Antibody variants against a general secretion pathway protein-related protein

The surface covered by the antibody was a mostly helical patch on a general secretion pathway protein-related protein from Actinomycetota, possibly one domain of the full protein. It combined hydrophobic helix side chains, an arginine-bearing loop and the acidic end of the chain. All structures and outcomes here came from comparing computed models of the complex, and none was measured.

Target sequence: MTQEETKSYTVHHLKLAGRTDALFSDEALGLIHQVSRGLPRAVNNLARQALIATFANKSAIVDEKSARQAISEVDSE

Starting antibody Fv: VH: EVQLVQSGAEVKKPGASVKVSCKASGYLFRLSEFHWVRQAPGQGLEWIGGIIASNGKTFYRRKFQGRVTMTADTSTSTVYMELSSLRSEDTAVYYCARKSLLLRTLAYWGQGTLVTVSS VL: DVQVTQSPSSLSASVGDRVTITCRSSESLLNSKGVDLLSWYLHKPGKAPQLLIYEASNRASGVPDRFSGSGSGTDFTLTISSLQPEDFATYYCQQSLTDLWTFGQGTKVEIK

Computed backbone of the complex, before any changes:
């Protein structure tokens, strides 16, 4: 998937999973796209982990820090 | 839980080829970039090359260009390094390593495979 | 190709000593985002290499605080503030600026 397709897919998939309309920063989406290589299963996993990190950080949006934390969690699995 | 398991030790004659396997875990394989590094007796670490598992793109050190072939098999989550026209100088421990997903580092390493080239 | 060269090739030290190893690159390792793409590894015989420092100065997960990295551009330093028995090993710097990665020749740290 392209970076724009990754953004659209991420937003749509989270809404279908009952998540709120969480906002991802452009930096967070860029990292998710880069690491996932655009593969939908990887995008889903990274986005879910990034939401967990955002909640733990008490952040209003999914930012670059949360995306980096999510990637680190996946990397060590 | 990150594990890279390499094939066993090999003994080869000069002029032969060797193919070392490196089996990686899980769905991370298609996200991953793998590199091969060797250490000959009494020598330092030497980078050989790398492969992007998702598309098979390879990068080889010039010294090995034409003698090394790296491949990836997503169905078995296994990467391979084949080195042809072996010489005694190719005697070394060969490591596979997985690049960090975010960083340009080799964070996860296999156990090493000893390849001995002798007549 | 980008070359990295370490100094010294070997050193002898005692437990508790401060150890300094340098790495010099033939080209600047700063990328377009201002990040120095230099890493440090520890290697003991019979074991796989272990990442210590990434991006010149960041400790990898689980690496003790006694290890620190510094420098930028072409000149980099690994410092072990108080050498421990488990630190006797060979240390390598490694550049990853381009798709063709390069290790330094190594620095062997031996017990005095």
């Amino acid at each position: 998937m392209t970076q724009e397709e990754t953004k659209s897919y991420t937003v749509h998939h989270l809404k279908l999973a009952g998540r709120t309309d969480a906002l991802f920063s452009d930096e967070a989406l860029g990292l998710i796209h880069q690491v996932s290589r655009g593969l939908p299963r990887a995008v889903n996993n990274l986005a879910r982990q990034a939401l967990i990190a955002t909640f733990a950080n008490k952040s209003a949006i999914v930012d670059e820090k949360s995306a980096r934390q999510a990637i680190s969690e996946v990397d060590s699995e | 839980e990150v594990q890279l398991v390499q094939s066993g030790a090999e003994v080869k004659k000069p002029g032969a080829s060797v193919k070392v396997s490196c089996k990686a875990s899980g769905y991370l394989f298609r996200l991953s970039e793998f590199h091969w590094v060797r250490q000959a007796p009494g020598q330092g670490l030497e980078w050989i090359g790398g492969i992007i598992a998702s598309n098979g793109k390879t990068f080889y050190r010039r010294k090995f260009q034409g003698r090394v072939t790296m491949t990836a098999d997503t169905s078995t989550s296994t990467v391979y390094m084949e080195l042809s026209s072996l010489r005694s100088e190719d005697t070394a421990v060969y490591y596979c390593a997985r690049k960090s997903l975010l960083l340009r580092t080799l964070a996860y390493w296999g156990q090493g495979t000893l390849v001995t080239v002798s007549s | 190709d980008v070359q990295v060269t370490q100094s010294p090739s070997s050193l002898s030290a005692s437990v508790g000593d401060r150890v300094t190893i340098t790495c010099r690159s033939s080209e600047s390792l700063l990328n377009s985002k201002g990040v120095d793409l230099l890493s440090w590894y520890l290697h003991k015989p019979g074991k796989a290499p272990q990442l210590l420092i990434y991006e010149a100065s960041n400790r990898a997960s689980g690496v003790p605080d006694r290890f620190s990295g510094s420098g930028s551009g072409t000149d980099f330093t690994l410092t072990i503030s108080s050498l421990q028995p488990e630190d006797f090993a060979t240390y390598y710097c490694q550049q990853s600026l381009t798709d063709l990665w390069t290790f330094g020749q190594g620095t062997k740290v031996e017990i005095k």

Numbering ran sequentially along each chain, not by an antibody scheme. At the start, the contacts came from the heavy chain rather than the light. In CDR-H1, heavy Y27 hydrogen-bonded to target N45, while heavy R30 and L31 lay along target S36 to A42. In CDR-H3, heavy R98, S100, L101 and Y108 surrounded target D75, and heavy L102 rested on target R68 and I71. Each candidate was built from and compared with the reference, the best design up to that point.

Following heavy E33H and L101V, the complex was predicted to be less stable. Heavy E33 had only grazed target R37, but heavy L101 had packed against target V35, V74 and D75. A shorter valine may have reached that patch poorly, although the candidate had no reliable pose to check.

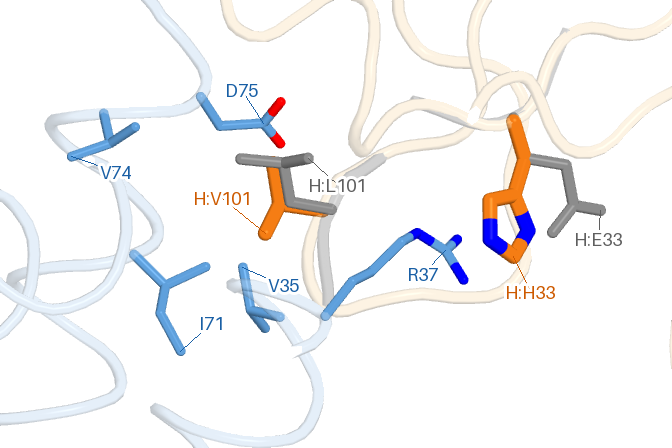
Heavy L101V and E33H laid onto the earlier pose near target V35, R37, V74 and D75, with old side chains gray, new ones orange and target residues blue. Here and below, any dashes link polar atoms that lie close in one sampled model; a bond that most other predictions lack is treated as absent in the text.

Per the model, heavy S32R with L103Y probably enhanced recognition of the target greatly. Heavy S32 had only brushed target R37, whereas the arginine formed a salt bridge with target D75 and a hydrogen bond to the backbone of target V74. Heavy position 103 went from no steady contact to a light touch on target R68. Heavy L28, L101 and L102 also gained packing on target N45, I71 and L31, respectively. A long, positive side chain reaching the acidic end seemed the likelier cause, though neither edit was tested alone. Both were carried into the new reference.

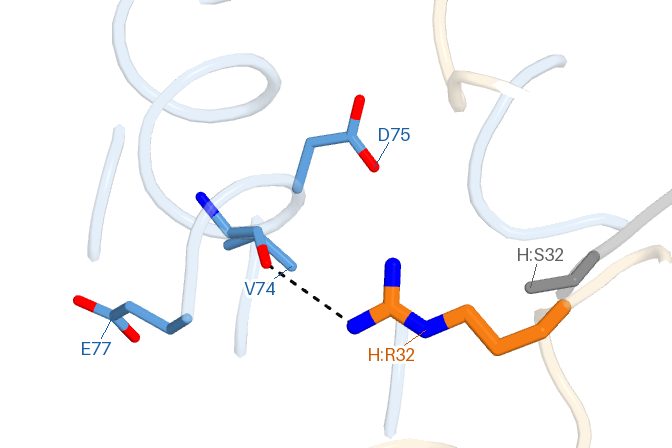
Heavy S32R with target V74, D75 and E77.

Against the reference, heavy R98S with L101Y likely lost by a wide margin on predicted binding. Heavy R98 had held target D75 by both side chain and backbone, and heavy L101 had sat among target V35, I71, V74 and D75. No dependable pose emerged. Serine could not supply the salt bridge, and tyrosine may have been too bulky.

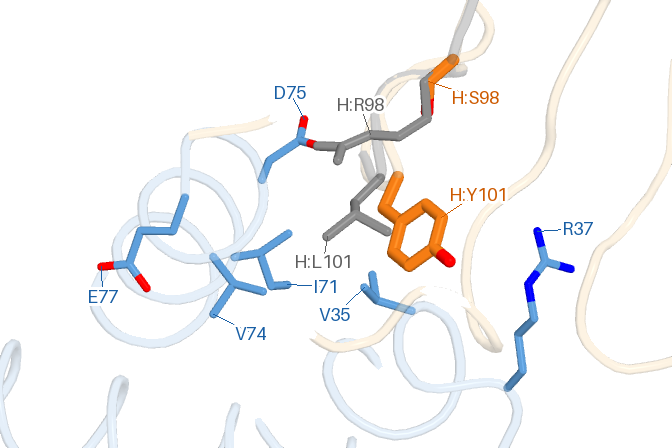
Heavy L101Y and R98S laid onto the earlier pose near target V35, I71, V74 and D75.

With heavy L101K and L102F, predicted binding went down sharply. The two leucines had covered a hydrophobic patch formed by target L31, V35, I71 and V74. The model could not place this candidate with confidence. Burying a lysine charge there would be costly, and the rigid phenylalanine ring may also have fitted poorly.

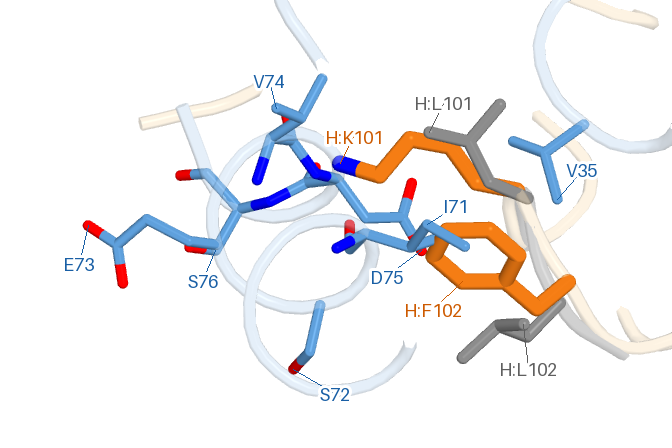
Heavy L101K and L102F laid onto the earlier pose near target V35, I71, V74 and D75.

In the heavy L28Y and L101K variant, modelled recognition was far poorer than in the reference. Heavy L28 had packed against target A42 and N45, so both CDR-H1 and CDR-H3 gave up a contacting leucine. The pose was uncertain. A second large drop with lysine at heavy 101 fitted a need for a nonpolar residue there, without clearing the tyrosine.

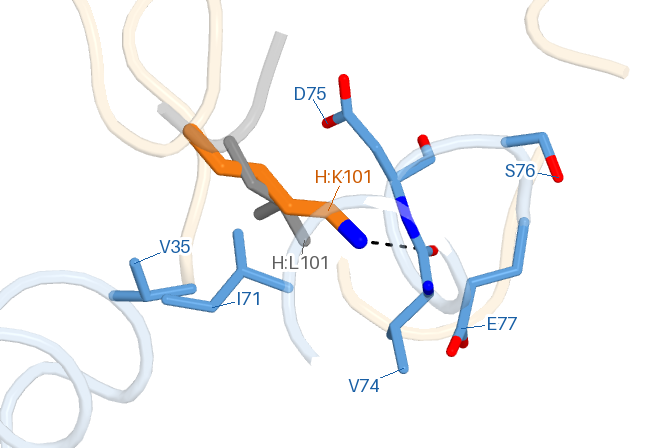
Heavy L101K with target V35, I71, V74 and D75.

Following heavy R32S and Y108R, the computed complex was less stable. Both old residues had engaged target D75, and neither replacement kept a steady contact. Heavy V2, L28 and I52 also lost their packing on target S76, N45 and R37, respectively. A positive charge near the acidic end apparently was not enough without suitable geometry.

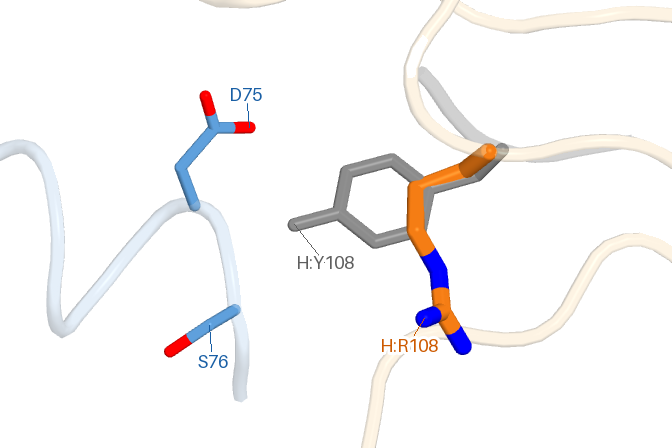
Heavy Y108R with target D75 and S76.

Per the model, heavy Y27L with Y108G probably impaired recognition severely. Heavy Y27 had leaned on target N45, and heavy Y108 had packed against target D75 and hydrogen-bonded to its backbone. No trustworthy pose remained. Glycine offered neither ring nor hydroxyl and may have loosened CDR-H3, but the two edits could not be separated.

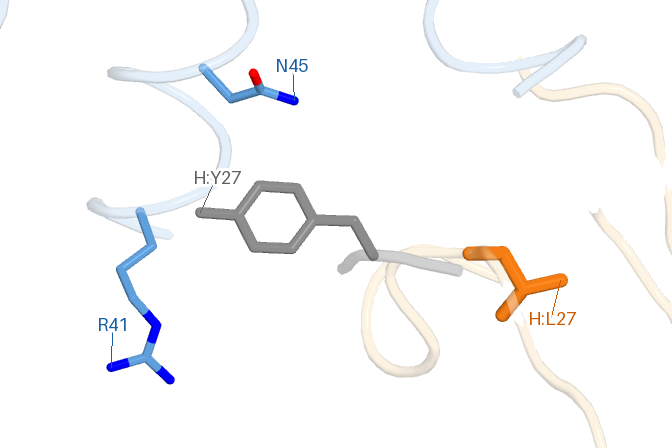
Heavy Y27L with target R41 and N45.

Against the reference, heavy E33S with R98Y likely lost heavily on computed binding. In the reference, heavy E33 formed a salt bridge with target R37, as heavy R98 did with target D75. Neutral replacements removed both charge pairs, which plausibly explained why the candidate found no settled pose.

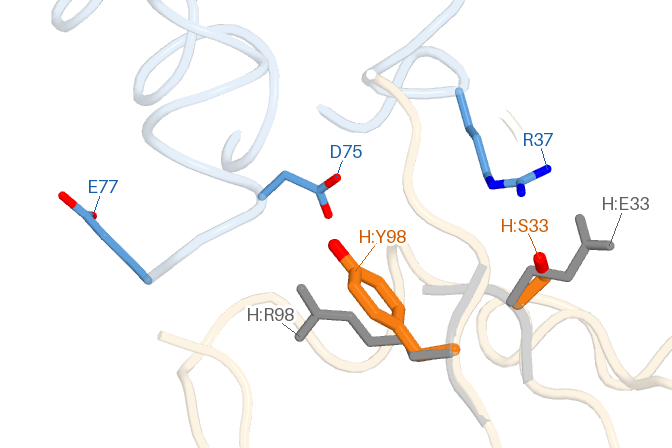
Heavy R98Y and E33S laid onto the earlier pose near target R37, D75 and E77.

With heavy R98W and L102F, expected binding fell steeply. Aromatic rings replaced the arginine paired with target D75 and the leucine lying on target L31 and I71. The new contacts could not be read reliably, but added bulk seemed a poor substitute for matched charge and shape.

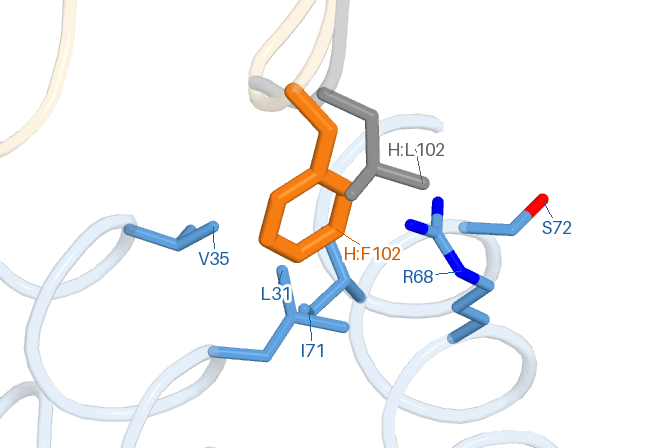
Heavy L102F laid onto the earlier pose near target L31, V35, R68 and I71.

In the heavy R32T and S54E variant, predicted recognition was poorer than in the reference. The threonine gave up the bonds to target V74 and D75 and only skimmed target R37. In CDR-H2, heavy E54 stayed marginal beside target L39, while heavy E33 and I52 lost their hold on target R37. New contacts elsewhere, including a backbone hydrogen bond between heavy V2 and target E77, apparently did not compensate.

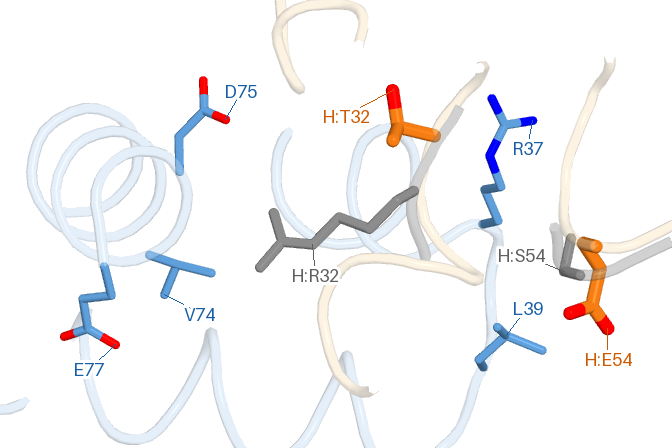
Heavy R32T and S54E with target R37, L39, V74 and D75.

Following heavy S100K and L101F, the complex was predicted to be much less stable. Heavy S100 had hydrogen-bonded to target D75, next to the hydrophobic seat of heavy L101. Two larger side chains may have crowded this spot, though no firm pose was available to show it.

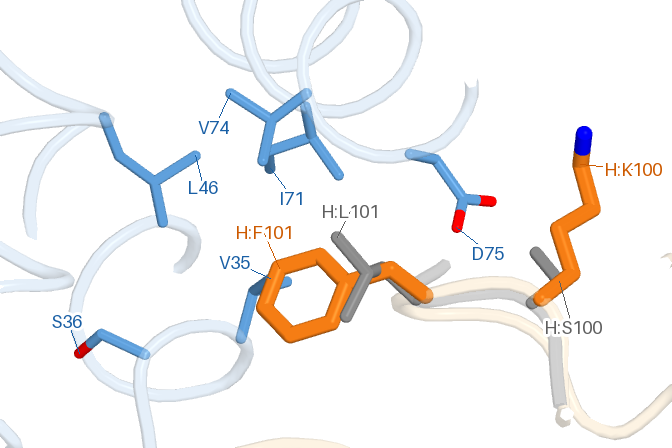
Heavy L101F and S100K laid onto the earlier pose near target V35, I71, V74 and D75.

Per the model, heavy L31N with L102D probably weakened recognition greatly. Heavy L31 had packed against target S36, R37 and A42, and heavy L102 against target L31 and I71. The candidate's placement was unresolved. Both replacements were near leucine in size but polar, which pointed to lost hydrophobic packing.

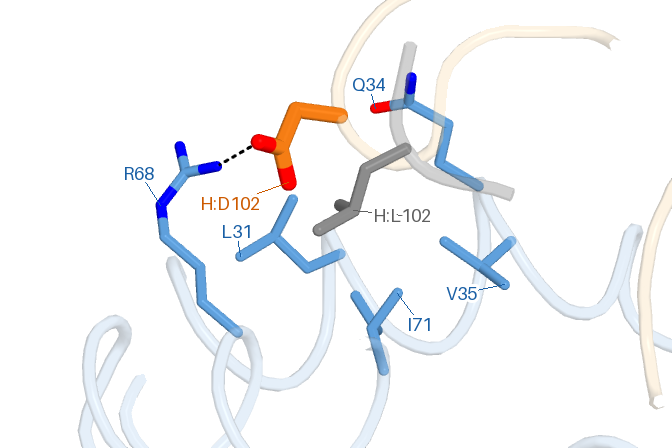
Heavy L102D with target L31, V35, R68 and I71.

Against the reference, heavy L101Y with L102I likely fell far behind on modelled binding. The leucine pair's contacts with target L31, V35, I71 and V74 gave way to an unreliable pose. Isoleucine was the milder change, so suspicion fell on the tyrosine, although altered branching at heavy 102 could also have mattered.

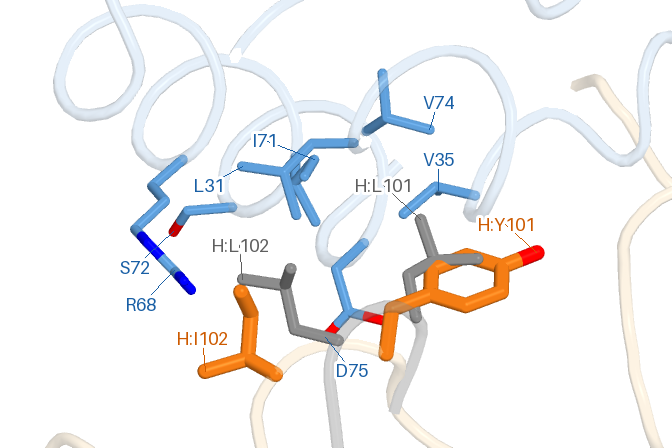
Heavy L101Y and L102I with target L31, V35, I71 and V74.

With heavy E33W and K99R, predicted binding went down. Tryptophan reduced the salt bridge with target R37 to a glancing contact, and heavy L31 lost its backbone hydrogen bond to the same residue. Heavy 99 hardly reached target D75 as either lysine or arginine, so the looser hold on target R37 was the likelier cause.

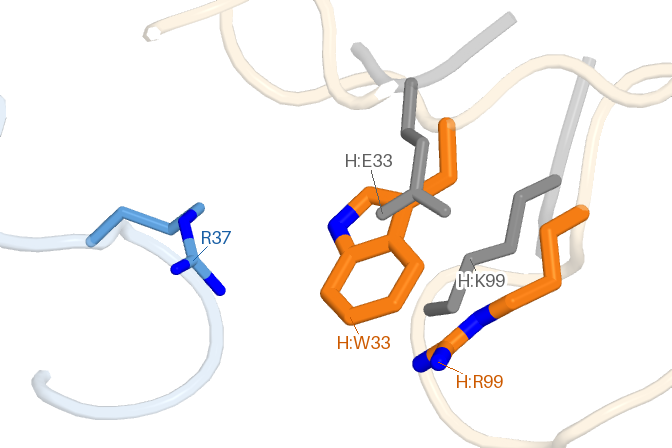
Heavy E33W and K99R with target R37.

In the heavy R30S and L31F variant, computed recognition was poorer than in the reference. Serine kept little of the arginine's packing on target L39. Phenylalanine lay against target V35 and A42, without the leucine's contact with target S36 or its backbone hydrogen bond to target R37. One side chain may have been too short for this loop and the other too large.

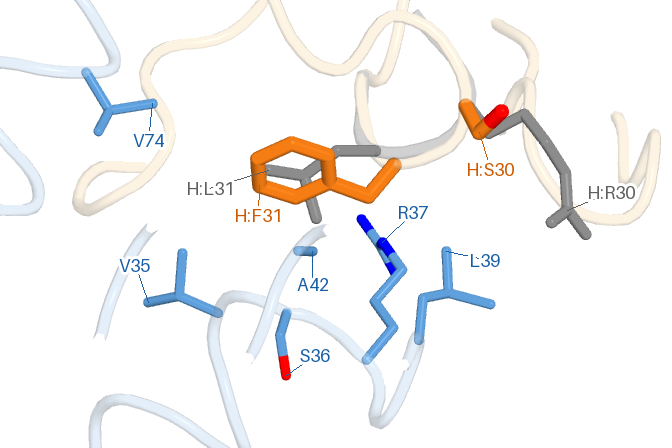
Heavy L31F and R30S with target V35, S36, R37, L39 and A42.

Following heavy R30L and L31I, the modelled complex was more stable. Heavy L30 kept the packing on target L39. Heavy I31 kept the contact with target S36 and the backbone hydrogen bond to target R37, but no longer packed against target R37 or A42. The contacts alone did not explain the gain, though leucine may have suited a nonpolar neighbour better than arginine had. This candidate became the reference.

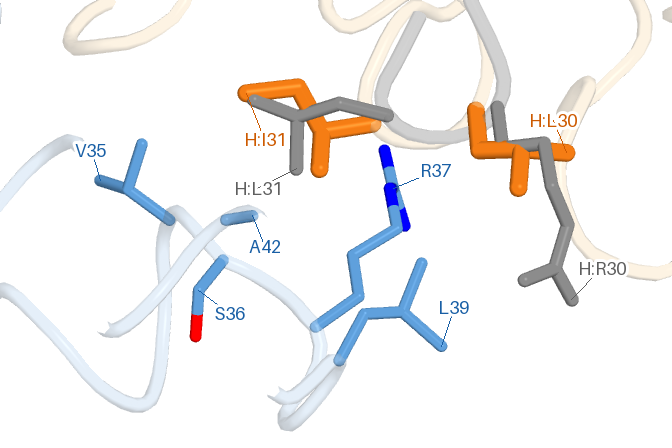
Heavy L31I and R30L with target S36, R37, L39 and A42.

Per the model, heavy S54M with Y108R probably impaired recognition. Methionine turned faint contacts with target R37 and L39 into packing, and heavy I31 gained packing on target R37 and A42. Heavy R108, however, only brushed target D75 and S76. Losing the tyrosine's ring and hydrogen bond seemingly outweighed those additions.

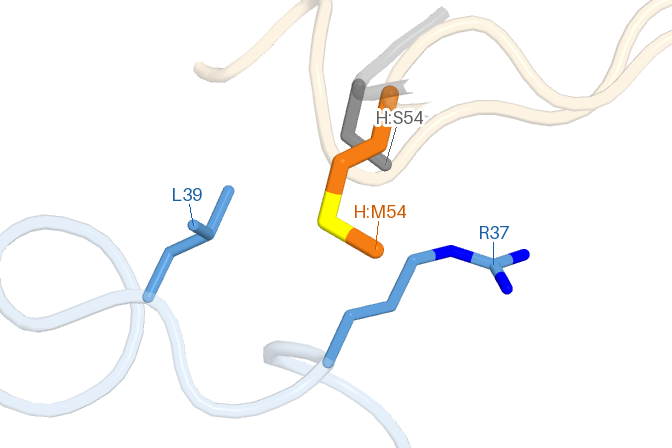
Heavy S54M with target R37 and L39.

Against the reference, heavy L28I with S54E likely lost badly on predicted binding. The pose shifted, taking heavy 28 from target A42 and N45 to target I52, and heavy E54 made no lasting contact. Heavy I52 came off target R37, heavy L102 came off target L31, and heavy Y108 lost its hydrogen bond to target D75. The shift probably accounted for the drop, but either edit could have caused it.

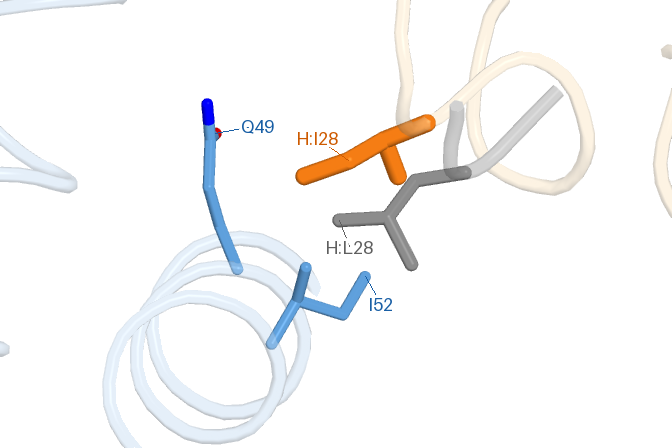
Heavy L28I near target Q49 and I52, with the old binder laid onto the new pose.

The best design overall carried heavy R30L, L31I, S32R and L103Y, with the light chain unchanged. Its predicted binding was far better than that of the start, and its interface was modelled with moderate confidence.

Final antibody Fv: VH: EVQLVQSGAEVKKPGASVKVSCKASGYLFLIREFHWVRQAPGQGLEWIGGIIASNGKTFYRRKFQGRVTMTADTSTSTVYMELSSLRSEDTAVYYCARKSLLYRTLAYWGQGTLVTVSS VL: DVQVTQSPSSLSASVGDRVTITCRSSESLLNSKGVDLLSWYLHKPGKAPQLLIYEASNRASGVPDRFSGSGSGTDFTLTISSLQPEDFATYYCQQSLTDLWTFGQGTKVEIK

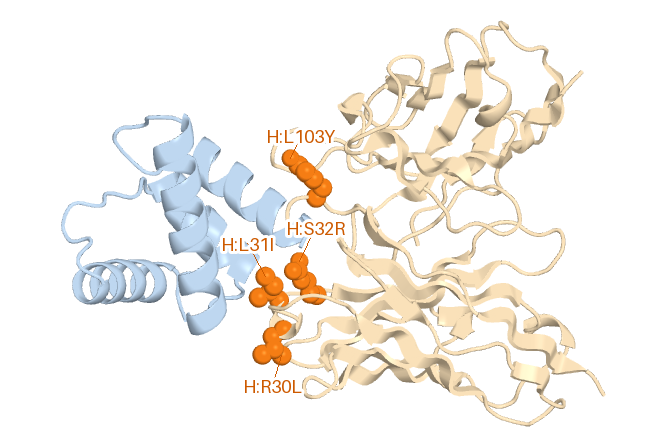
The whole final complex, with the target pale blue, the binder pale orange and the side chains that differ from the start as orange spheres.

Because edits came in pairs, preferences at single positions remained inferences. The predictions favored surrounding target D75 with arginines at heavy 32 and 98, a small serine at heavy 100 and tyrosine at heavy 108. They favored leucines at heavy 101 and 102 over the hydrophobic patch of target L31, V35, I71 and V74. Along target S36 to N45, they favored leucines at heavy 28 and 30, isoleucine at heavy 31, and glutamate at heavy 33 to pair with target R37. They disfavored candidates that removed a salt bridge, put aromatic or charged side chains at heavy 101 or 102, made heavy 31 polar or aromatic, replaced heavy Y108, or placed glutamate at heavy 54.